User: The target is a DUF1858 domain-containing protein from Ammonifex: MVVIGPQETVFDVVANFPQTIKVFREYEAKTGVCICCTALFETLEAVARRLDLPLEEMLAKLNAAIKEGSSG

The starting antibody Fv is: VH: EVQLVESGGGLVQPGGSLRLSCAASGYISDHYPIHWVRQAPGKGLEWVGMIFRIFGAGRFNPNFKDRFTISADTSKNTAYLQMNSLRAEDTAVYYCATNIRYGIYLEYWGQGTLVTVSS VL: DIQMTQSPSSLSASVGDRVTITCKSSQSVYDHLFNGDSLAWYQQKPGKAPKLLIYWGSDLKSGVPSRFSGSGSGTDFTLTISSLQPEDFATYYCQQYPNGTTTFGQGTKVEIK

Predicted starting complex, target first:
Amino acid sequence: MVVIGPQETVFDVVANFPQTIKVFREYEAKTGVCICCTALFETLEAVARRLDLPLEEMLAKLNAAIKEGSSG
Amino acid sequence: EVQLVESGGGLVQPGGSLRLSCAASGYISDHYPIHWVRQAPGKGLEWVGMIFRIFGAGRFNPNFKDRFTISADTSKNTAYLQMNSLRAEDTAVYYCATNIRYGIYLEYWGQGTLVTVSS
Amino acid sequence: DIQMTQSPSSLSASVGDRVTITCKSSQSVYDHLFNGDSLAWYQQKPGKAPKLLIYWGSDLKSGVPSRFSGSGSGTDFTLTISSLQPEDFATYYCQQYPNGTTTFGQGTKVEIK
Repeated sequence: MVVIGPQETVFDVVANFPQTIKVFREYEAKTGVCICCTALFETLEAVARRLDLPLEEMLAKLNAAIKEGSSG
Repeated sequence: EVQLVESGGGLVQPGGSLRLSCAASGYISDHYPIHWVRQAPGKGLEWVGMIFRIFGAGRFNPNFKDRFTISADTSKNTAYLQMNSLRAEDTAVYYCATNIRYGIYLEYWGQGTLVTVSS
Repeated sequence: DIQMTQSPSSLSASVGDRVTITCKSSQSVYDHLFNGDSLAWYQQKPGKAPKLLIYWGSDLKSGVPSRFSGSGSGTDFTLTISSLQPEDFATYYCQQYPNGTTTFGQGTKVEIK
């Protein structure tokens, strides 16, 4: 089973699971920062720390998104 | 059906510039990266870089970053490779490639376009 | 940077031979997200684009004959052709793709003896 962890880069997440883009868009709406445009090669942990985002909530949303998209 | 078509190759003098295009059609969403890979005559494959067209962001082989840039036009579903300060060693067939499932391995390739850098 | 080294650079073989090509990376290509090795093999014939044969180290792409197999883990990988056919004379490349990086091996040319 695939589980997105804090050490994954934004690139690895969105390149492998495009359905996760919507999660990053939600945080973009809150912060005004396009994470996928500007932080593509940072780890999720680093991005969350730099932008003061709730890492555990972000991971939960990302993992929920990949479960929705993988049913086919 | 997924199709990639490169264009824009040709003969150019050393120091010159050339812009290659990769037109994508079929079920290739702008969510999937487009990669550029080149192959000099009789040589192996060399990754040039990739771009997420939807983000305008990508990753590049550092050997090329100062002379080559990769860009996209999302309205045309097209990626571009701009090559500047061309040298004889840049003579190669240039391919674009992608994967429609996830951008890990390169399942779909174009036919390639030849760039010749010669005096 | 991850370096990929293939061995041999070329080989000559006869139809029916078992052919083994190796690929060694300077660092592990294991992908923790997928619990698998991020390594692919490609076949290329003269004048043609490369064709994907194997991904995740050992997964055979649909439509590729079962005489092709991939094995290995971590840093050492092998492509095997169990009984070489006339259409298998080509150049073979390995590719690593963990962590968003992409590097090809230098290639192995398989020629008819």

Expert: All structures and outcomes here are computed rather than measured, with each design judged at its predicted interface.

User: Numbering each chain sequentially, with H: for the antibody's heavy chain and L: for its light, what does leucine in place of H:Ala57 do?

Expert: Predicted affinity is lower. The alanine, in CDR-H2, rests against the target's Cys37, whereas the leucine mutant cannot be placed on the target with confidence. Leucine may reach too far for the space available. The starting design remains the running best.

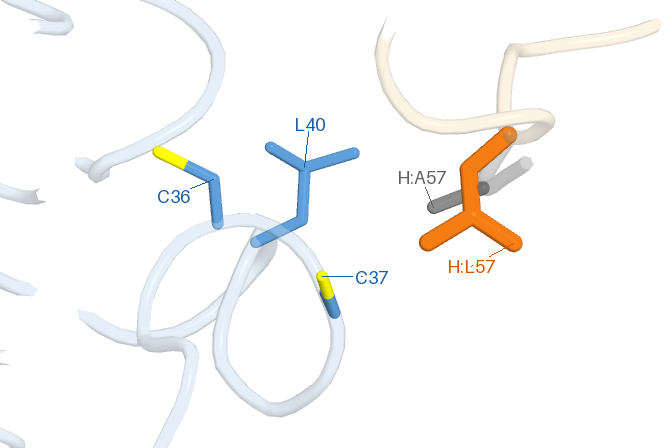
Leucine in place of H:Ala57, with the old side chain gray, the new one orange, and the target's Cys36, Cys37 and Leu40 blue. In every panel, a dashed line is a polar contact in that particular model; the text follows the consensus of the predictions, so the two can differ.

User: What about phenylalanine in place of H:Tyr102?

Expert: The swap is predicted to be neutral and is not kept. The tyrosine, in CDR-H3, lies against the target's Asn16, while phenylalanine, lacking the hydroxyl, finds no lasting contact. That interaction seems to contribute little.

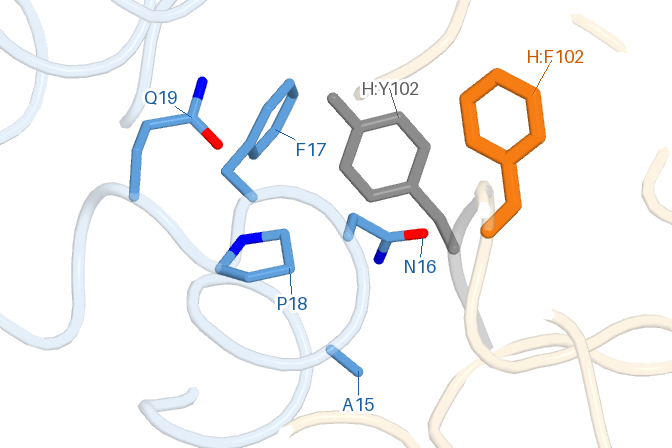
Phenylalanine in place of H:Tyr102, near the target's Ala15, Asn16 and Phe17.

User: And tyrosine in place of H:Phe55?

Expert: This mutant ranks far lower and is dropped. The phenylalanine, in CDR-H2, nestles among the target's Val14, Ile21, Cys36 and Cys37, and with tyrosine no reliable binding mode emerges. An added hydroxyl may be hard to accommodate on such a nonpolar patch.

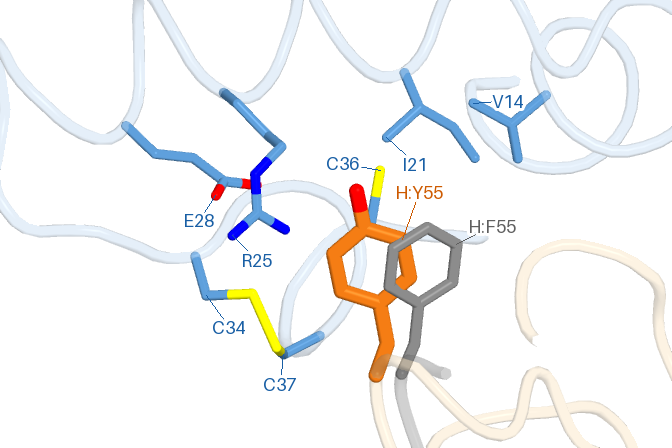
Tyrosine in place of H:Phe55, with the target's Val14, Ile21, Cys36 and Cys37.

User: How does isoleucine in place of H:Phe52 fare?

Expert: It ranks about level, so the running best is unchanged. The CDR-H2 ring covers the target's Phe11, Val14, Ala15 and Leu40. The smaller isoleucine retains only Phe11 and Leu40, but H:Ile104 now meets Phe11 too, which may make up the difference.

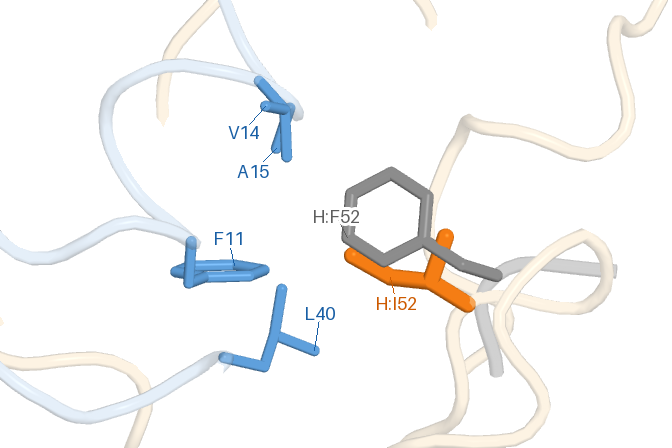
Isoleucine in place of H:Phe52, with the target's Phe11, Val14, Ala15 and Leu40.

User: Suppose methionine goes in place of H:Phe55?

Expert: Predicted affinity is much lower, and phenylalanine stays. Where the ring sits against the target's Val14, Ile21, Cys36 and Cys37, methionine leaves the docking uncertain. Being hydrophobic is apparently not enough, and the flat, rigid shape probably matters too.

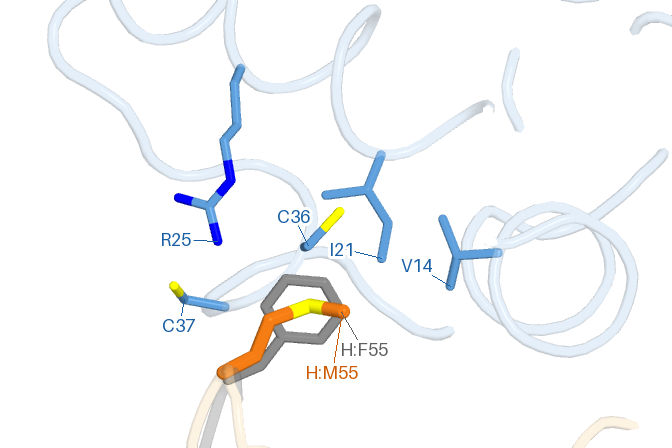
Methionine in place of H:Phe55, with the target's Val14, Ile21, Cys36 and Cys37.

User: What happens with arginine in place of L:His32?

Expert: The mutant is superior by the score and becomes the running best. The histidine, in CDR-L1, has no consistent partner, but the longer, positively charged arginine forms a salt bridge with the target's Glu8. That pairing plausibly explains the gain, though H:Ile104 also picks up the target's Phe11.

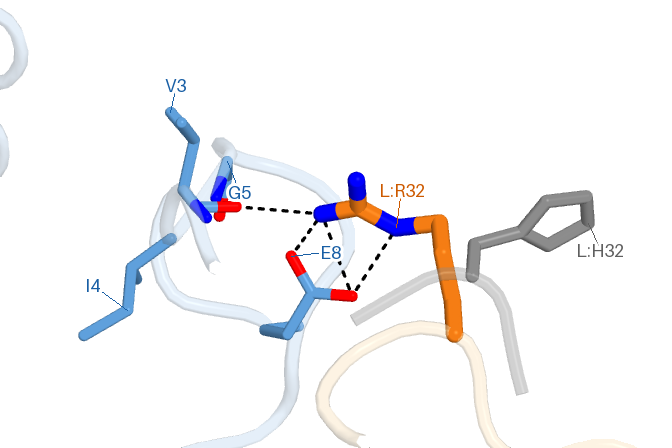
Arginine in place of L:His32, near the target's Val3, Ile4 and Glu8.

User: What if one mutant has threonine in place of H:Pro33, tyrosine in place of H:Phe52, leucine in place of H:Gly56 and proline in place of H:Tyr102?

Expert: It ranks higher, and all four swaps join the running best. H:Tyr52 keeps the old ring's contacts with the target's Phe11, Val14 and Leu40 but lets go of Ala15. H:Pro102 only grazes Ala15 and Asn16, where tyrosine lay against Asn16 and Phe17. Positions H:33 and H:56 hold no steady contact before or after.

Elsewhere, H:Phe55 and H:Ala57 reach the target's Leu40, and L:Leu33 trades Val2 for Val13. The loops may be settling into a closer fit, but no single swap can take the credit.

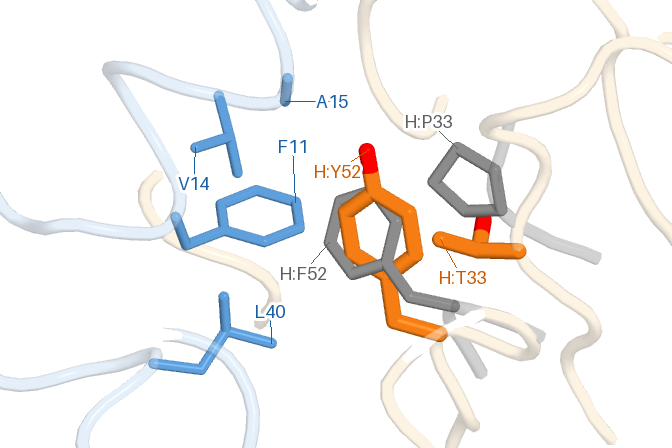
Tyrosine in place of H:Phe52 and threonine in place of H:Pro33, with the target's Phe11, Val14, Ala15 and Leu40.

User: How about tryptophan in place of H:Phe55, isoleucine in place of H:Arg59 and valine in place of L:Leu33?

Expert: The set is predicted to be strongly deleterious and is discarded. In the running best, H:Phe55 meets the target's Ile21, Cys36, Cys37 and Leu40, H:Arg59 leans on Phe41, and L:Leu33 touches Ile4, Glu8, Asp12, Val13 and Phe17. The mutant has no dependable placement. Tryptophan could crowd its site while the shorter side chains fall short of theirs, but these effects cannot be separated.

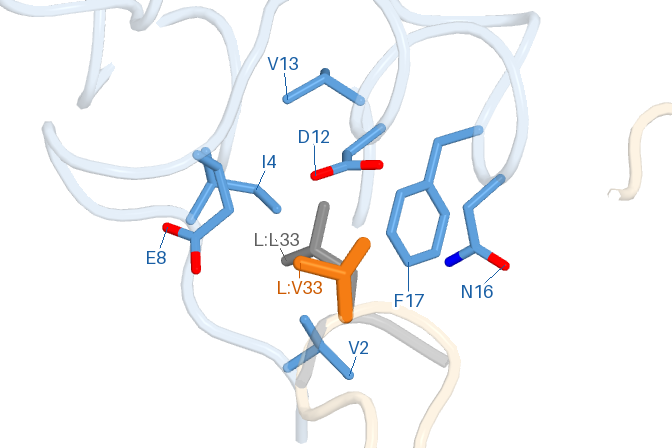
Valine in place of L:Leu33, with the target's Ile4, Glu8, Asp12, Val13 and Phe17.

User: And tyrosine in place of H:Arg101, isoleucine in place of H:Gly103 and tyrosine in place of H:Ile104?

Expert: Predicted affinity is higher, making this the running best. Within CDR-H3, H:Tyr101 rests on the target's Asn16, whereas arginine had no regular partner. Glycine merely brushed Ala15, but H:Ile103 fits against Phe11, Ala15 and Asn16, and hydrogen bonds to Asn16 through its backbone. H:Tyr104 gives up isoleucine's contact with Phe11 and just skims Asp12 and Asn16.

Beyond that loop, H:Tyr52 gains the target's Ala15, L:Phe34 gains Phe17 and L:Leu33 trades Val13 back for Val2, while H:Phe55 loses Cys37 and Leu40. Fuller coverage of the helix around Asn16 probably helps, though the credit belongs to the group.

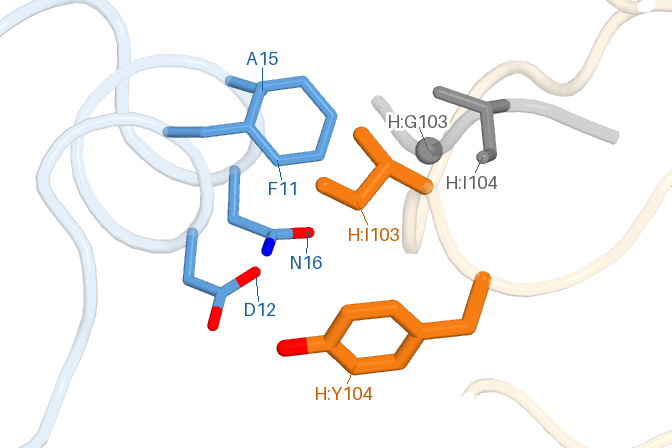
Isoleucine in place of H:Gly103 and tyrosine in place of H:Ile104, with the target's Phe11, Asp12, Ala15 and Asn16.

User: What does leucine in place of L:Phe34 do?

Expert: It is inferior by the score, so phenylalanine is retained. This CDR-L1 ring spans the target's Asn16 and Phe17, while leucine reaches only Asn16, and H:Ile103 no longer nestles against that asparagine. Losing the contact between aromatic side chains may loosen the local fit.

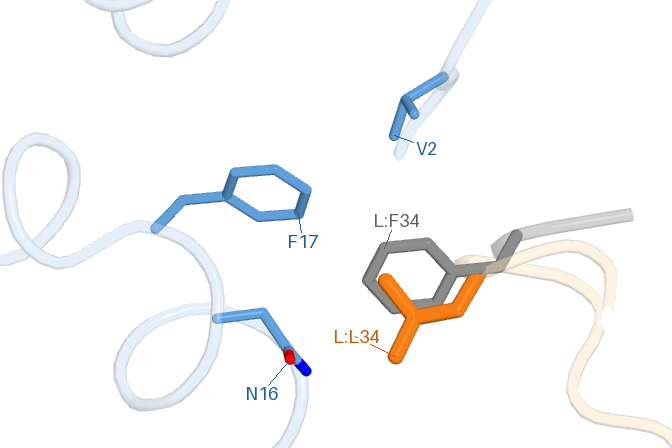
Leucine in place of L:Phe34, with the target's Val2, Asn16 and Phe17.

User: What about threonine in place of H:Phe55?

Expert: The mutant ranks far lower and is set aside. The ring now lies on the target's Ile21 and Cys36, and threonine yields no trustworthy model of the complex. Small and polar, it presumably cannot cover that surface. Together with tyrosine and methionine, it suggests a site that is particular about both shape and polarity.

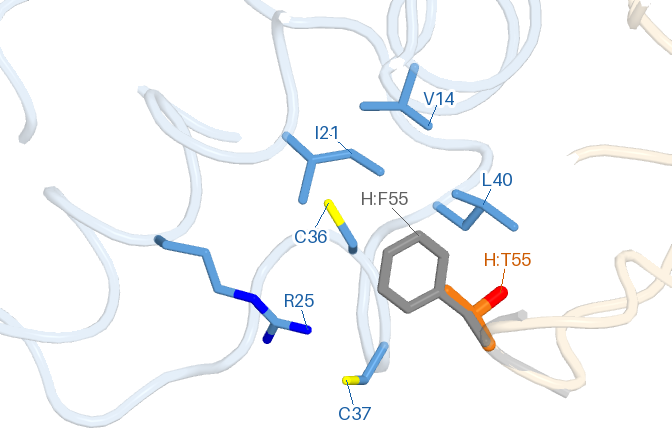
Threonine in place of H:Phe55, overlaid on the earlier design's pose near the target's Ile21 and Cys36.

User: And valine in place of H:Ala57?

Expert: This swap is predicted to be beneficial and enters the running best. Alanine touches only the target's Leu40 at this stage, while valine reaches Cys37 as well. H:Tyr52 also gains a hydrogen bond to the backbone of the target's Val14. A compact branched side chain seems to fill space where leucine may be too long, although leucine was tried in a different background.

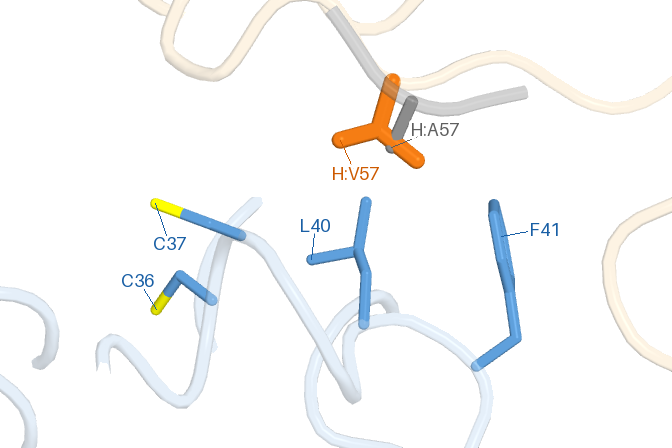
Valine in place of H:Ala57, with the target's Cys36, Cys37, Leu40 and Phe41.

User: Take isoleucine in place of H:Tyr52, alanine in place of H:Tyr101, glutamate in place of L:Arg32 and phenylalanine in place of L:Tyr97. What is predicted?

Expert: Predicted affinity is far lower, and none is adopted. The mutant's position is too uncertain to show new contacts. It lacks the H:Tyr52 ring that covers the target's Phe11, Val14, Ala15 and Leu40, and the H:Tyr101 ring over Asn16 and Phe17. It also removes the groups that hydrogen bond from H:Tyr52 to the Val14 backbone, from L:Arg32 to Gln7 and from L:Tyr97 to Asp12. Glutamate might further be repelled by the target's Glu8, but no one cause is isolated.

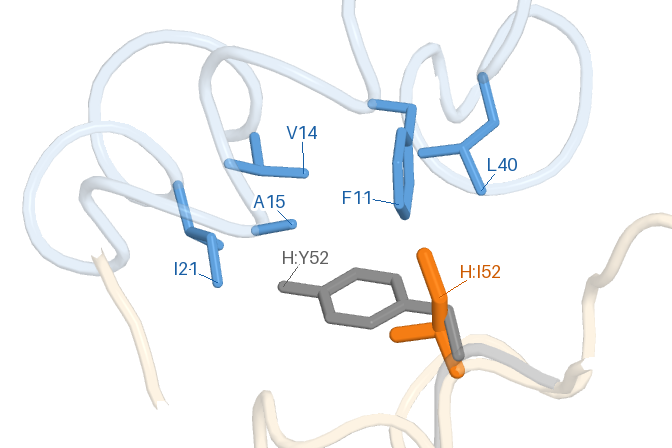
Isoleucine in place of H:Tyr52, with the target's Phe11, Val14, Ala15 and Leu40.

User: What of arginine in place of H:Tyr52, leucine in place of H:Phe55, threonine in place of H:Val57 and phenylalanine in place of H:Pro102?

Expert: This mutant is markedly inferior by the score and is not kept. H:Pro102 only brushes the target's Asn16, but the others matter to the modelled fit: H:Tyr52 covers the patch around Phe11, H:Phe55 meets Ile21, Arg25, Cys34, Cys36 and Cys37, and H:Val57 touches Cys37 and Leu40. No convincing arrangement replaces these contacts. Removing rings and bringing charge and polarity to a largely hydrophobic surface is a likely combined cause.

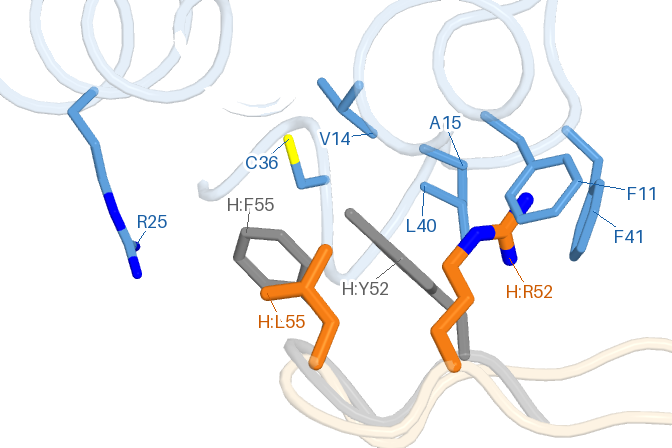
Leucine in place of H:Phe55 and arginine in place of H:Tyr52, overlaid on the earlier pose with the target's Phe11, Val14, Arg25 and Cys36.

User: How do isoleucine in place of H:Tyr52, methionine in place of H:Val57, alanine in place of H:Arg59 and serine in place of L:Leu33 fare together?

Expert: They rank far lower, leaving the running best as it is. The swaps alter the contacts of H:Tyr52 and H:Val57 around the target's Leu40, and cut back the side chains reaching from H:Arg59 to Phe41 and from L:Leu33 to Val2, Ile4, Glu8 and Asp12. The resulting complex is poorly defined. Both chains may lose their footing, though the blame cannot be divided.

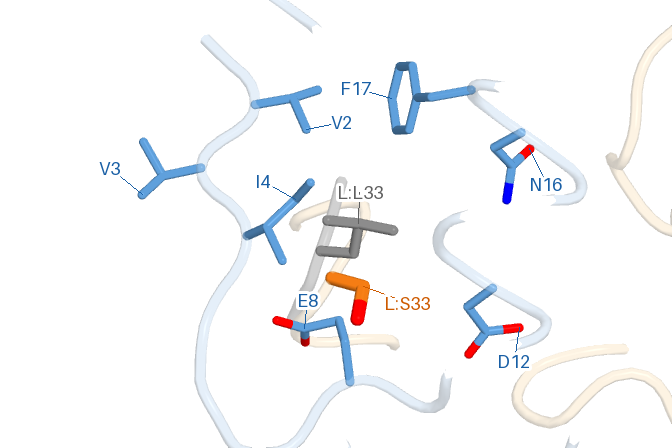
Serine in place of L:Leu33, overlaid on the earlier pose with the target's Val2, Ile4, Glu8 and Asp12.

User: What does arginine in place of L:Asn99 do?

Expert: It is predicted to be deleterious, and asparagine stays. The asparagine, in CDR-L3, has no stable contact, whereas arginine lies against the target's Asp12 and forms salt bridges with it and Glu8. However, H:Tyr101 loses the target's Asn16 and Phe17, and H:Ile103 loses its backbone hydrogen bond to Asn16. The new charge pairs apparently do not repay the disturbance to CDR-H3.

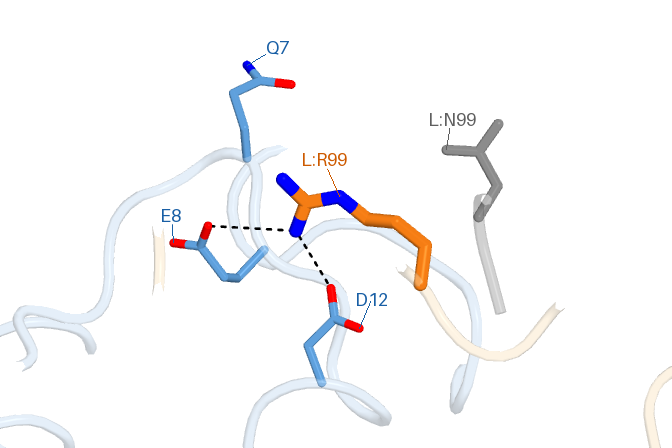
Arginine in place of L:Asn99, with the target's Gln7, Glu8 and Asp12.

User: And asparagine in place of H:His31?

Expert: Predicted affinity is essentially unchanged, so histidine remains. Both side chains touch the target's Pro18 from CDR-H1. Asparagine adds a hydrogen bond to the backbone of the target's Ala15, but L:Tyr97 loses its bond to Asp12, and the two changes may cancel.

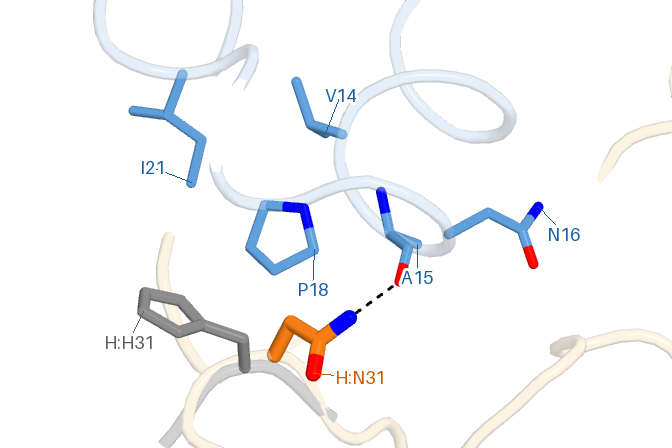
Asparagine in place of H:His31, with the target's Ala15, Asn16 and Pro18.

User: What about methionine in place of L:Ser38, proline in place of L:Thr101 and tyrosine in place of L:Thr102?

Expert: The mutant ranks much lower and is not adopted. None of these positions, in CDR-L1 and CDR-L3, steadily touches the target before or after. Yet H:Tyr101 comes away from the target's Asn16 and Phe17, and the H:Ile103 backbone bond to Asn16 disappears. The effect looks indirect, perhaps through altered support for CDR-H3.

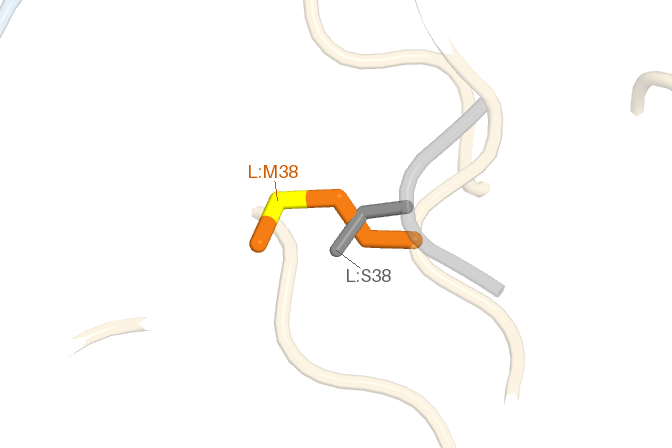
Methionine in place of L:Ser38, with no target residue near enough to be drawn.

User: Which design comes out best overall?

Expert: The one completed by valine in place of H:Ala57, which ranks far higher than the start and has a confidently predicted interface. It also carries H:Thr33, H:Tyr52, H:Leu56, H:Tyr101, H:Pro102, H:Ile103, H:Tyr104 and L:Arg32.

Its sequence is: VH: EVQLVESGGGLVQPGGSLRLSCAASGYISDHYTIHWVRQAPGKGLEWVGMIYRIFLVGRFNPNFKDRFTISADTSKNTAYLQMNSLRAEDTAVYYCATNIYPIYYLEYWGQGTLVTVSS VL: DIQMTQSPSSLSASVGDRVTITCKSSQSVYDRLFNGDSLAWYQQKPGKAPKLLIYWGSDLKSGVPSRFSGSGSGTDFTLTISSLQPEDFATYYCQQYPNGTTTFGQGTKVEIK

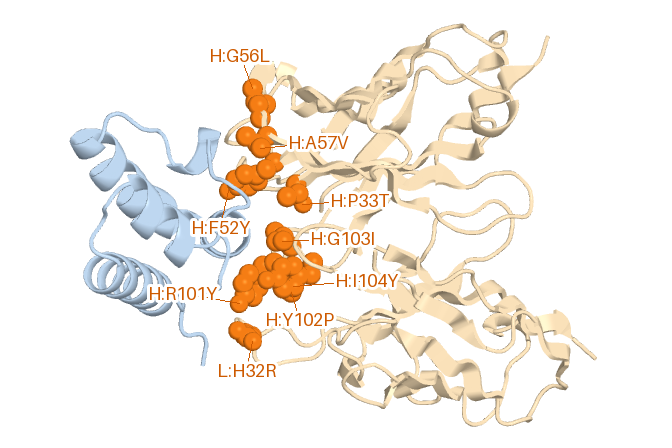
The final complex, with the target pale blue, the binder pale orange and side chains that differ from the start as orange spheres.

User: So what does this target want from a binder?

Expert: The predictions favor close hydrophobic contact from CDR-H2: phenylalanine at H:55 against the target's Ile21 and nearby cysteines, and compact valine at H:57 against Cys37 and Leu40. H:Tyr52 covers the target's Phe11 and hydrogen bonds to the Val14 backbone, though isoleucine is tolerated there in the starting design. H:Thr33 and H:Met50 also meet Phe11, and H:Arg59 meets Phe41.

Around the target's Asn16 and Phe17, they favor aromatic rings at H:101 and L:34, with H:Ile103 supplying nonpolar bulk and a backbone hydrogen bond. Toward the target's N-terminus, L:Leu33 provides hydrophobic contact, while L:Arg32 and L:Tyr97 offer polar partners for Gln7 and Asp12.

They disfavor every tested replacement of H:Phe55, leucine at H:57 or L:34, and stripping several contact side chains at once. They also disfavor light-chain swaps that pull CDR-H3 away from the target's Asn16, even when new salt bridges form.